# Designing a minibinder for a sulfur carrier protein

A loop phenylalanine offers its aromatic ring to binders of the bacterial molybdopterin synthase sulfur carrier subunit, the target of this 76-residue helical minibinder. Every structure and binding outcome described here is computed rather than measured.

Target sequence: MKVLYFAEIKDILQKAQEDIVLEQALTVQQFEDLLFERYPQINNKKFQVAVNEEFVQKSDFIQPNDTVALIPPVSGG

Starting binder: MSPVERAIRVAERWNRRYGPLSEEIVRSLVRLAEQYSERPGIRPYDLFREIARELSGADAEASLLHAFFELRRALQ

Structure prediction before any mutation:
Amino acid sequence: MKVLYFAEIKDILQKAQEDIVLEQALTVQQFEDLLFERYPQINNKKFQVAVNEEFVQKSDFIQPNDTVALIPPVSGG
Amino acid sequence: MSPVERAIRVAERWNRRYGPLSEEIVRSLVRLAEQYSERPGIRPYDLFREIARELSGADAEASLLHAFFELRRALQ
Repeated sequence: MKVLYFAEIKDILQKAQEDIVLEQALTVQQFEDLLFERYPQINNKKFQVAVNEEFVQKSDFIQPNDTVALIPPVSGG
Repeated sequence: MSPVERAIRVAERWNRRYGPLSEEIVRSLVRLAEQYSERPGIRPYDLFREIARELSGADAEASLLHAFFELRRALQ
């Protein structure tokens, strides 16, 4: 899985992307939970998830070879 | 409809929902529209990062990214 970070998330994590090895599919909710555990500094930040360039819902699945993007909200600028 | 016209329509819809985009962001959106249509096979996030490098900060980047998603839907 390739994870892409943008805007404030990219700045907080000081990385634009990373590779995360998955052995099996995860739901979007499970993926978010893993990220919040790994990066506590973003656990209070809001973002939408796009899988392979399509916005998804928390119950949708991420496959091991998907590209996943964290899309921060438009928040007053 | 040309890529430029599509970018302008996205900016107009954006204005109704969030308020007007800055000139910096509108210019970048126009460049995204032109380049995306002229470079078949370009990966959208690679193009976005190429254009967004010159933006003035994270808020501008987030706005452009969301506008680019809207633009891509309009170009399909």

That ring, target Phe6, initially meets binder Tyr45, Phe48 and Arg49 from helix 3, and Leu65 from helix 4. Every swap is made in the binder, on the best design so far, called the template.

## The contact helices and their surroundings

Variant 1. Determine whether predicted binding rises after swapping phenylalanine 69 to leucine in helix 4.

Result: Yes, it rises, and this becomes the template. Phenylalanine touches target Ala50, Phe55 and Ile71, whereas leucine meets only Phe55. The smaller hydrophobic side chain may fit more comfortably, though the contacts alone do not explain the gain.

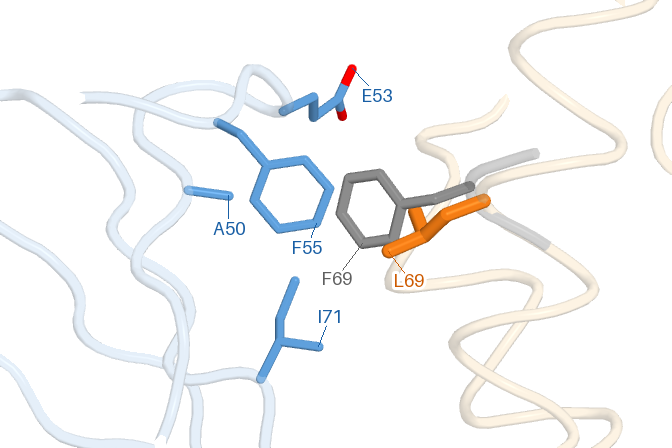
Phenylalanine 69 (gray) to leucine (orange), with target Ala50, Glu53, Phe55 and Ile71 in blue. Each close-up shows one of several predicted models, with close polar atoms joined by dashes; a bond that most other predictions lack is treated as absent in the text.

Variant 2. Is modelled complex formation favoured or disfavoured by changing arginine 49 to phenylalanine in helix 3?

Result: Disfavoured. The ring still rests against target Phe6 and Ala16, but loses arginine's hydrogen bonds to the Tyr5 and Ala16 backbone, a likely cost in this template.

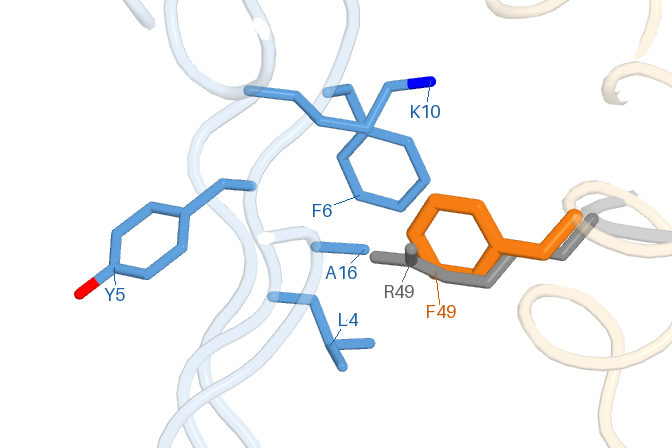
Arginine 49 to phenylalanine, with target Tyr5, Phe6 and Ala16.

Variant 3. Does changing alanine 67 to leucine in helix 4 weaken predicted binding?

Result: Yes, greatly. Alanine has no consistent target contact, and the variant cannot be placed reliably on the target. Extra bulk may disturb the packing of this template's helices.

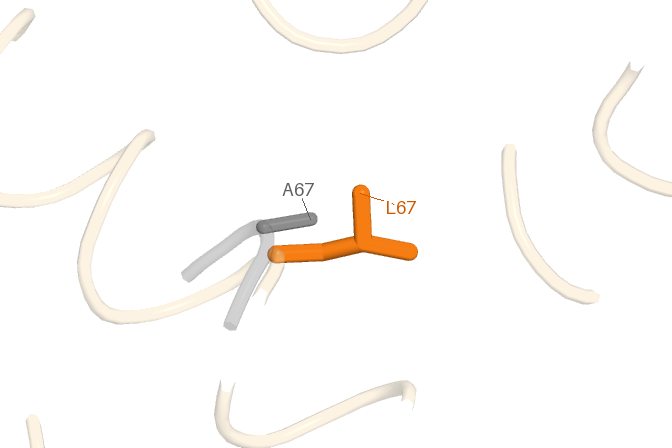
Alanine 67 to leucine, overlaid on the template's pose, with no target residue nearby.

Variant 4. Suppose proline 44 in helix 3 changes to arginine. What happens to predicted binding?

Result: It weakens. Arginine keeps proline's contact with target Glu53 and adds a salt bridge to it. The contacts do not explain the loss, though charge pairs often fail to repay the cost of shedding water.

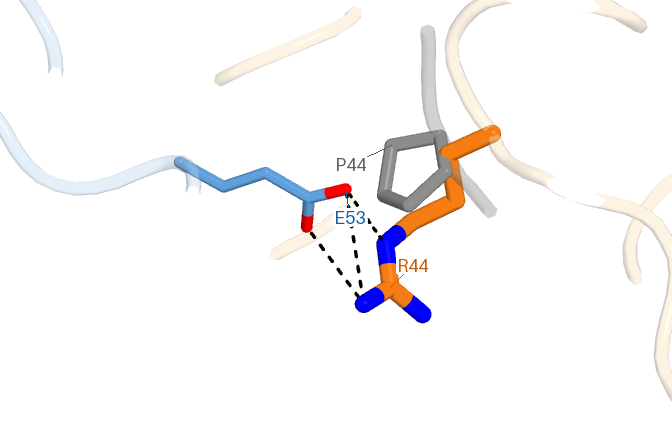
Proline 44 to arginine, with target Glu53.

Variant 5. Determine whether predicted binding rises after swapping arginine 43 to glutamate in a loop and serine 63 to threonine in helix 4.

Result: Yes, it rises, and both swaps join the template. Threonine, with its extra methyl group, settles against target Val74, which serine only grazes. Position 43, previously without a lasting contact, now puts a negative charge near target Glu53. Better packing may outweigh that repulsion, but neither swap is tested alone.

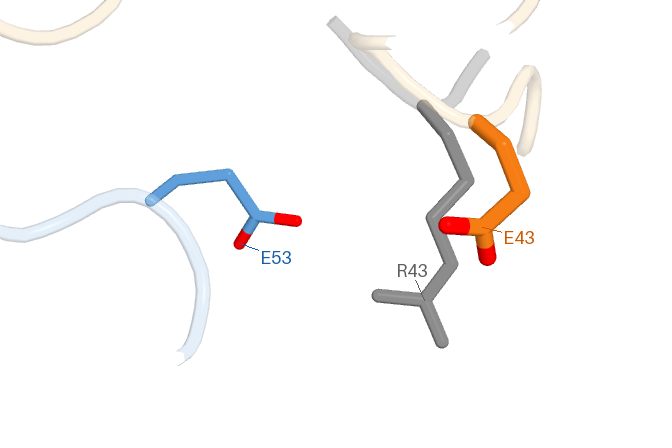
Arginine 43 to glutamate, with target Glu53.

Variant 6. Is modelled complex formation favoured or disfavoured by combining isoleucine 8 to arginine in helix 1, arginine 49 to phenylalanine and alanine 67 to leucine?

Result: Disfavoured. Binder positions 8 and 67 stay out of regular contact. Phe49 touches target Phe6, Lys10 and Ala16 but lacks the backbone hydrogen bonds. Binder Tyr45 also loses target Thr67 and Ala69, and binder Leu69 loses target Phe55, suggesting a shifted interface.

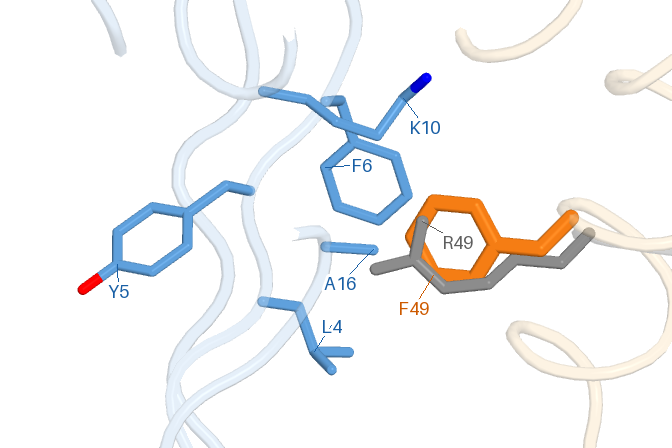
Arginine 49 to phenylalanine, with target Phe6, Lys10 and Ala16.

Variant 7. Does arginine 49 to phenylalanine alone weaken the current template's predicted binding?

Result: Yes, it does. The swap removes a positive charge near target Lys10, but sacrifices the backbone hydrogen bonds, and binder Tyr45 loses target Thr67. Here the losses appear to outweigh the relief.

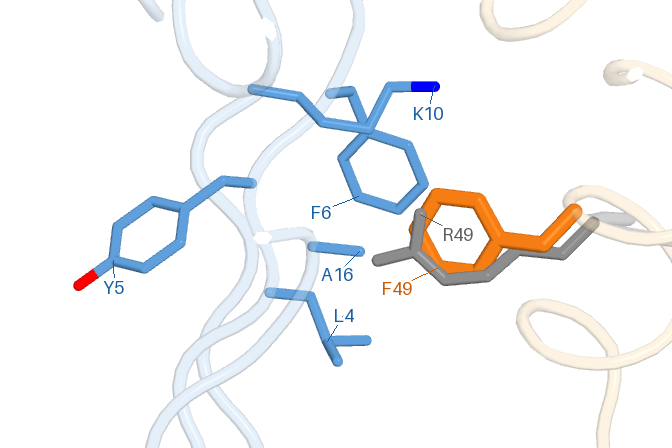
Arginine 49 to phenylalanine, with target Tyr5, Lys10 and Ala16.

Variant 8. Suppose proline 44 changes to asparagine. What happens to predicted binding?

Result: It changes little, so the template stays. Asparagine still touches target Glu53 and adds a hydrogen bond to it. Binder Arg72 gains a hydrogen bond to that residue's backbone and a salt bridge with target Glu54. These polar links may merely replace interactions with water.

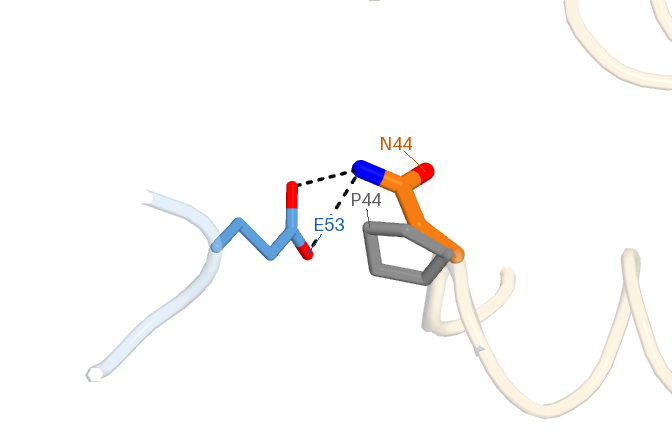
Proline 44 to asparagine, with target Glu53.

## Helix 2 and the edges of the interface

Variant 9. Determine whether predicted binding rises after swapping valine 30 to leucine in helix 2.

Result: No, it stays about level, and the template keeps valine. Neither side chain engages the target, and the binder seems to tolerate the extra carbon.

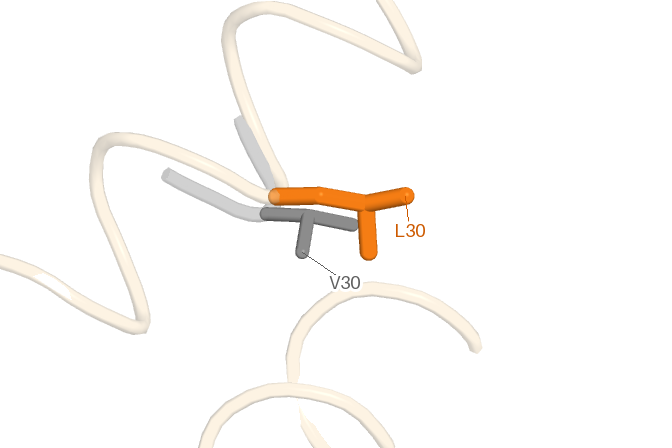
Valine 30 to leucine, with no target residue nearby.

Variant 10. Is modelled complex formation favoured or disfavoured by changing threonine 63 to isoleucine?

Result: Disfavoured. Both residues lie against target Val74, so the contacts give no clear reason. A small side chain with a hydroxyl may suit this spot better than a larger, wholly nonpolar one.

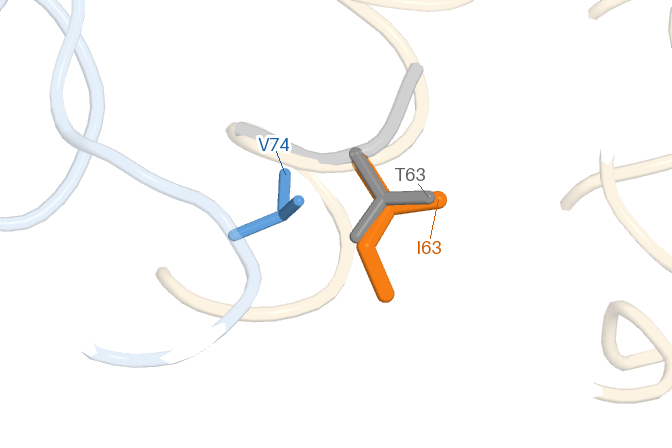
Threonine 63 to isoleucine, with target Val74.

Variant 11. Do isoleucine 25 to valine and serine 28 to alanine in helix 2, together with arginine 49 to phenylalanine, weaken predicted binding?

Result: Yes, sharply. Binder Phe49 again touches target Phe6 and Ala16 without hydrogen bonding. Positions 25 and 28 have no lasting target contact before or after, but the drop exceeds that from Phe49 alone, so trimming them may loosen the fold.

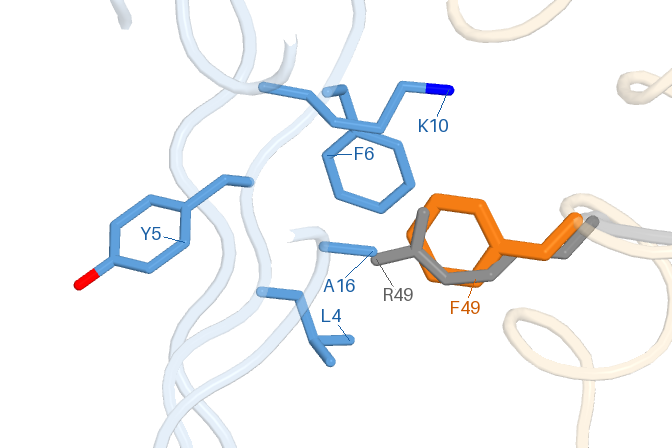
Arginine 49 to phenylalanine, with target Tyr5, Phe6 and Ala16.

Variant 12. Suppose valine 30 to leucine and alanine 33 to glycine, both in helix 2, accompany arginine 49 to phenylalanine. What happens to predicted binding?

Result: It improves, and all three enter the template. Positions 30 and 33 remain off the interface, while Phe49 keeps target Phe6 and Ala16 without arginine's hydrogen bonds or charge. Binder Leu69 gains target Ile71, and binder Glu43 no longer sits near target Glu53.

Alone, Leu30 is neutral and Phe49 harmful, while Gly33 is untested. The combination may subtly reseat the helices, but no single swap can take the credit.

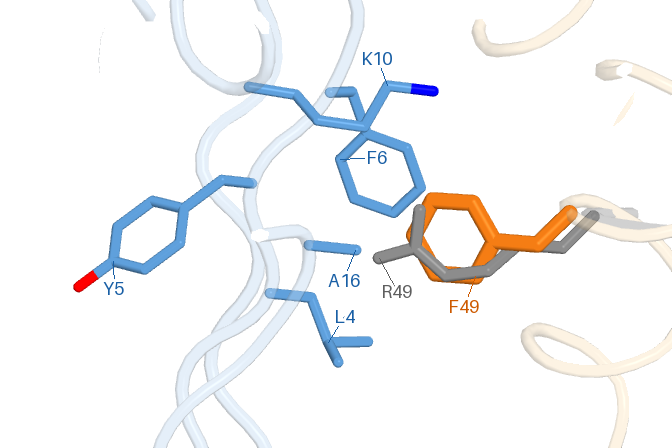
Arginine 49 to phenylalanine, with target Phe6, Lys10 and Ala16.

## The face of helix 4

Variant 13. Determine whether predicted binding rises after swapping leucine 69 to valine.

Result: No, it falls steeply. Leucine reaches target Glu53, Phe55 and Ile71, whereas the variant finds no dependable binding position. Valine is shorter and branches close to the backbone, which may compromise both reach and helix stability.

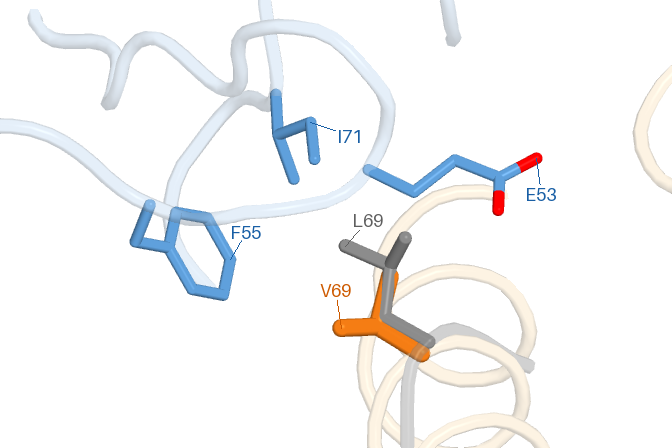
Leucine 69 to valine, with target Glu53, Phe55 and Ile71.

Variant 14. Is modelled complex formation favoured or disfavoured by alanine 58 to lysine plus leucine 69 to glutamine, both in helix 4?

Result: Strongly disfavoured, with no convincing complex. In the template, binder Ala58 rests on target Ala7, and Leu69 on a largely hydrophobic patch. Lysine may crowd the first site and polar glutamine may mismatch the second, but their effects cannot be separated.

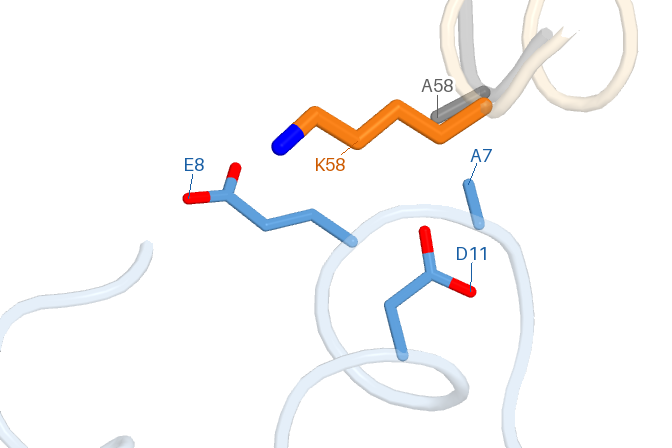
Alanine 58 to lysine, with target Ala7, Glu8 and Asp11.

Variant 15. Does changing glutamate 61 to lysine in helix 4 weaken predicted binding?

Result: Yes, severely, leaving the binder's placement uncertain. Glutamate touches target Ala7, hydrogen bonds to its backbone and forms a salt bridge with target Lys10. Lysine cannot accept that hydrogen bond and probably repels Lys10.

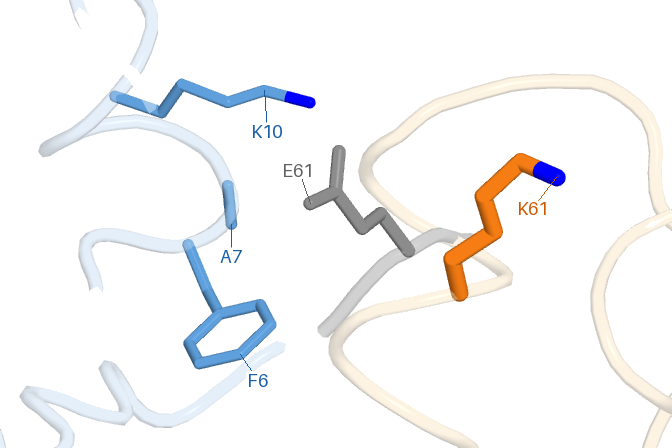
Glutamate 61 to lysine, with target Phe6, Ala7 and Lys10.

Variant 16. Suppose leucine 65 changes to tyrosine and leucine 69 to isoleucine. What happens to predicted binding?

Result: It weakens greatly, and no trustworthy arrangement emerges. In the template, both leucines touch target Ile71, and Leu65 also meets target Phe6. A bulky ring or altered branching could spoil this fit, and either swap may be responsible.

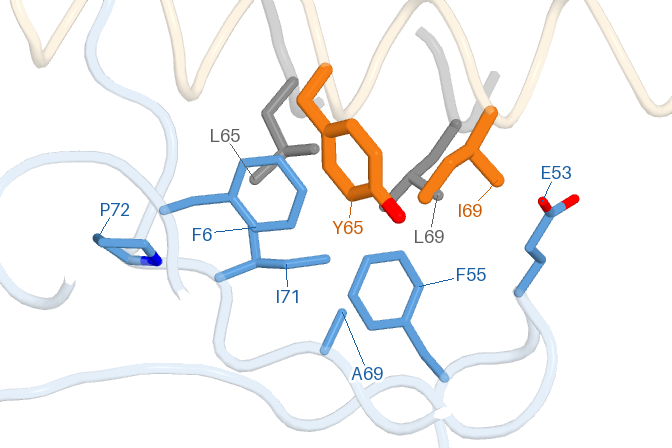
Leucine 65 to tyrosine and leucine 69 to isoleucine, with target Phe6, Phe55 and Ile71.

## Aromatic residues at and behind the interface

Variant 17. Determine whether predicted binding rises after swapping tyrosine 45 to isoleucine in helix 3.

Result: No, it falls a long way. Tyrosine spans target Leu4, Phe6, Glu53, Thr67 and Ala69, while isoleucine retains only Phe6. The broad ring apparently covers a surface that a compact side chain cannot.

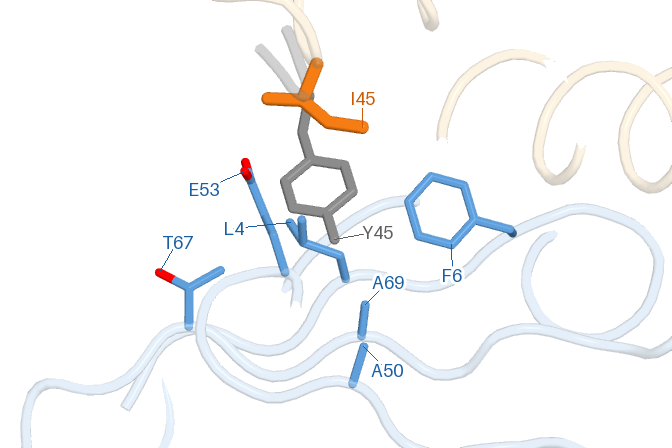
Tyrosine 45 to isoleucine, with target Leu4, Phe6, Glu53, Thr67 and Ala69.

Variant 18. Is modelled complex formation favoured or disfavoured by changing phenylalanine 49 to tryptophan?

Result: Heavily disfavoured. Tryptophan keeps target Phe6 but trades Ala16 for Lys10, and binder Leu69 loses target Ile71. At target Glu53, binder Pro44 makes contact, Glu43 brings its like charge close, and Arg72 exchanges its salt bridge for a backbone hydrogen bond. The larger ring may tilt the whole binder.

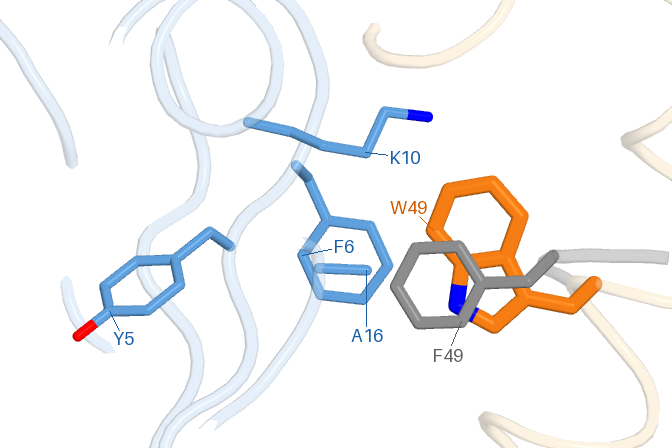
Phenylalanine 49 to tryptophan, with target Phe6, Lys10 and Ala16.

Variant 19. Does changing tyrosine 36 to phenylalanine in helix 2 weaken predicted binding?

Result: No, it strengthens it, and this becomes the template. Neither ring holds a contact with the target, so the interface offers no explanation. Removing the hydroxyl may improve the binder's internal packing.

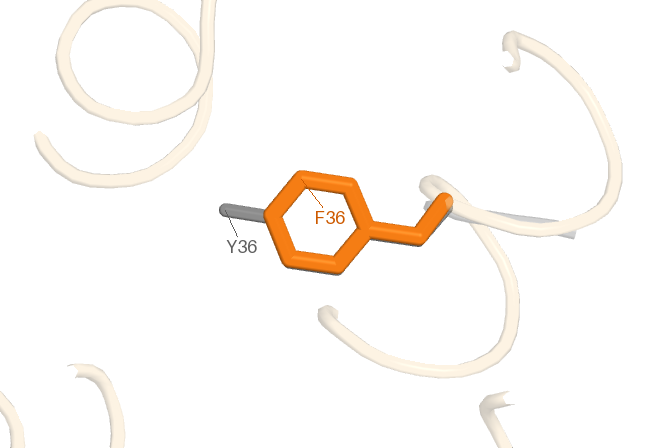
Tyrosine 36 to phenylalanine, with no target residue nearby.

## The whole interface

Variant 19 is the best design overall, with far better predicted binding than the start. It carries Leu30, Gly33, Phe36, Glu43, Phe49, Thr63 and Leu69.

Final binder: MSPVERAIRVAERWNRRYGPLSEEIVRSLLRLGEQFSERPGIEPYDLFFEIARELSGADAEATLLHAFLELRRALQ

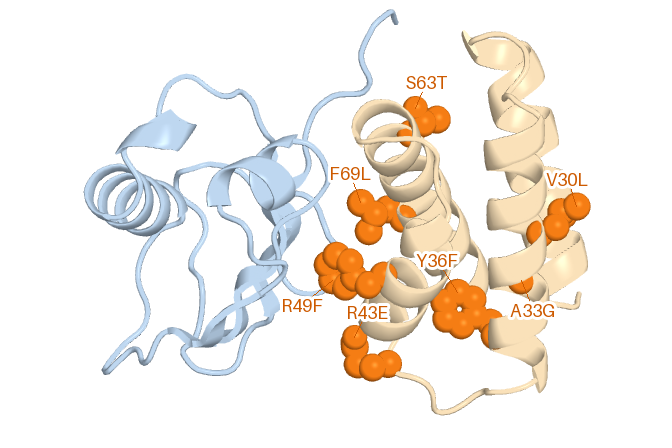
The final complex, with the target pale blue, the binder pale orange and side chains that differ from the start as orange spheres.

The predictions favour a binder that surrounds target Phe6 with Tyr45, Phe48, Phe49 and Leu65. Position 45 appears to need a broad ring, while phenylalanine at 49 is favoured only alongside Leu30 and Gly33. Along helix 4, they favour an acidic residue at 61 for target Ala7 and Lys10, threonine over isoleucine at 63, and leucine at 69 for target Phe55 and Ile71. Binder Ala58, His66 and Arg72 complete the interface at target Ala7, Val74 and Glu53 respectively, though none is varied alone.

The models argue against tryptophan at binder position 49, a positive charge at 44 or 61, extra bulk at 67 and a shorter side chain at 69. Added polar links to target Glu53 bring no predicted gain. This target appears to want closely fitted hydrophobic side chains, a preserved charge pair with its Lys10, and a scaffold that holds them in position.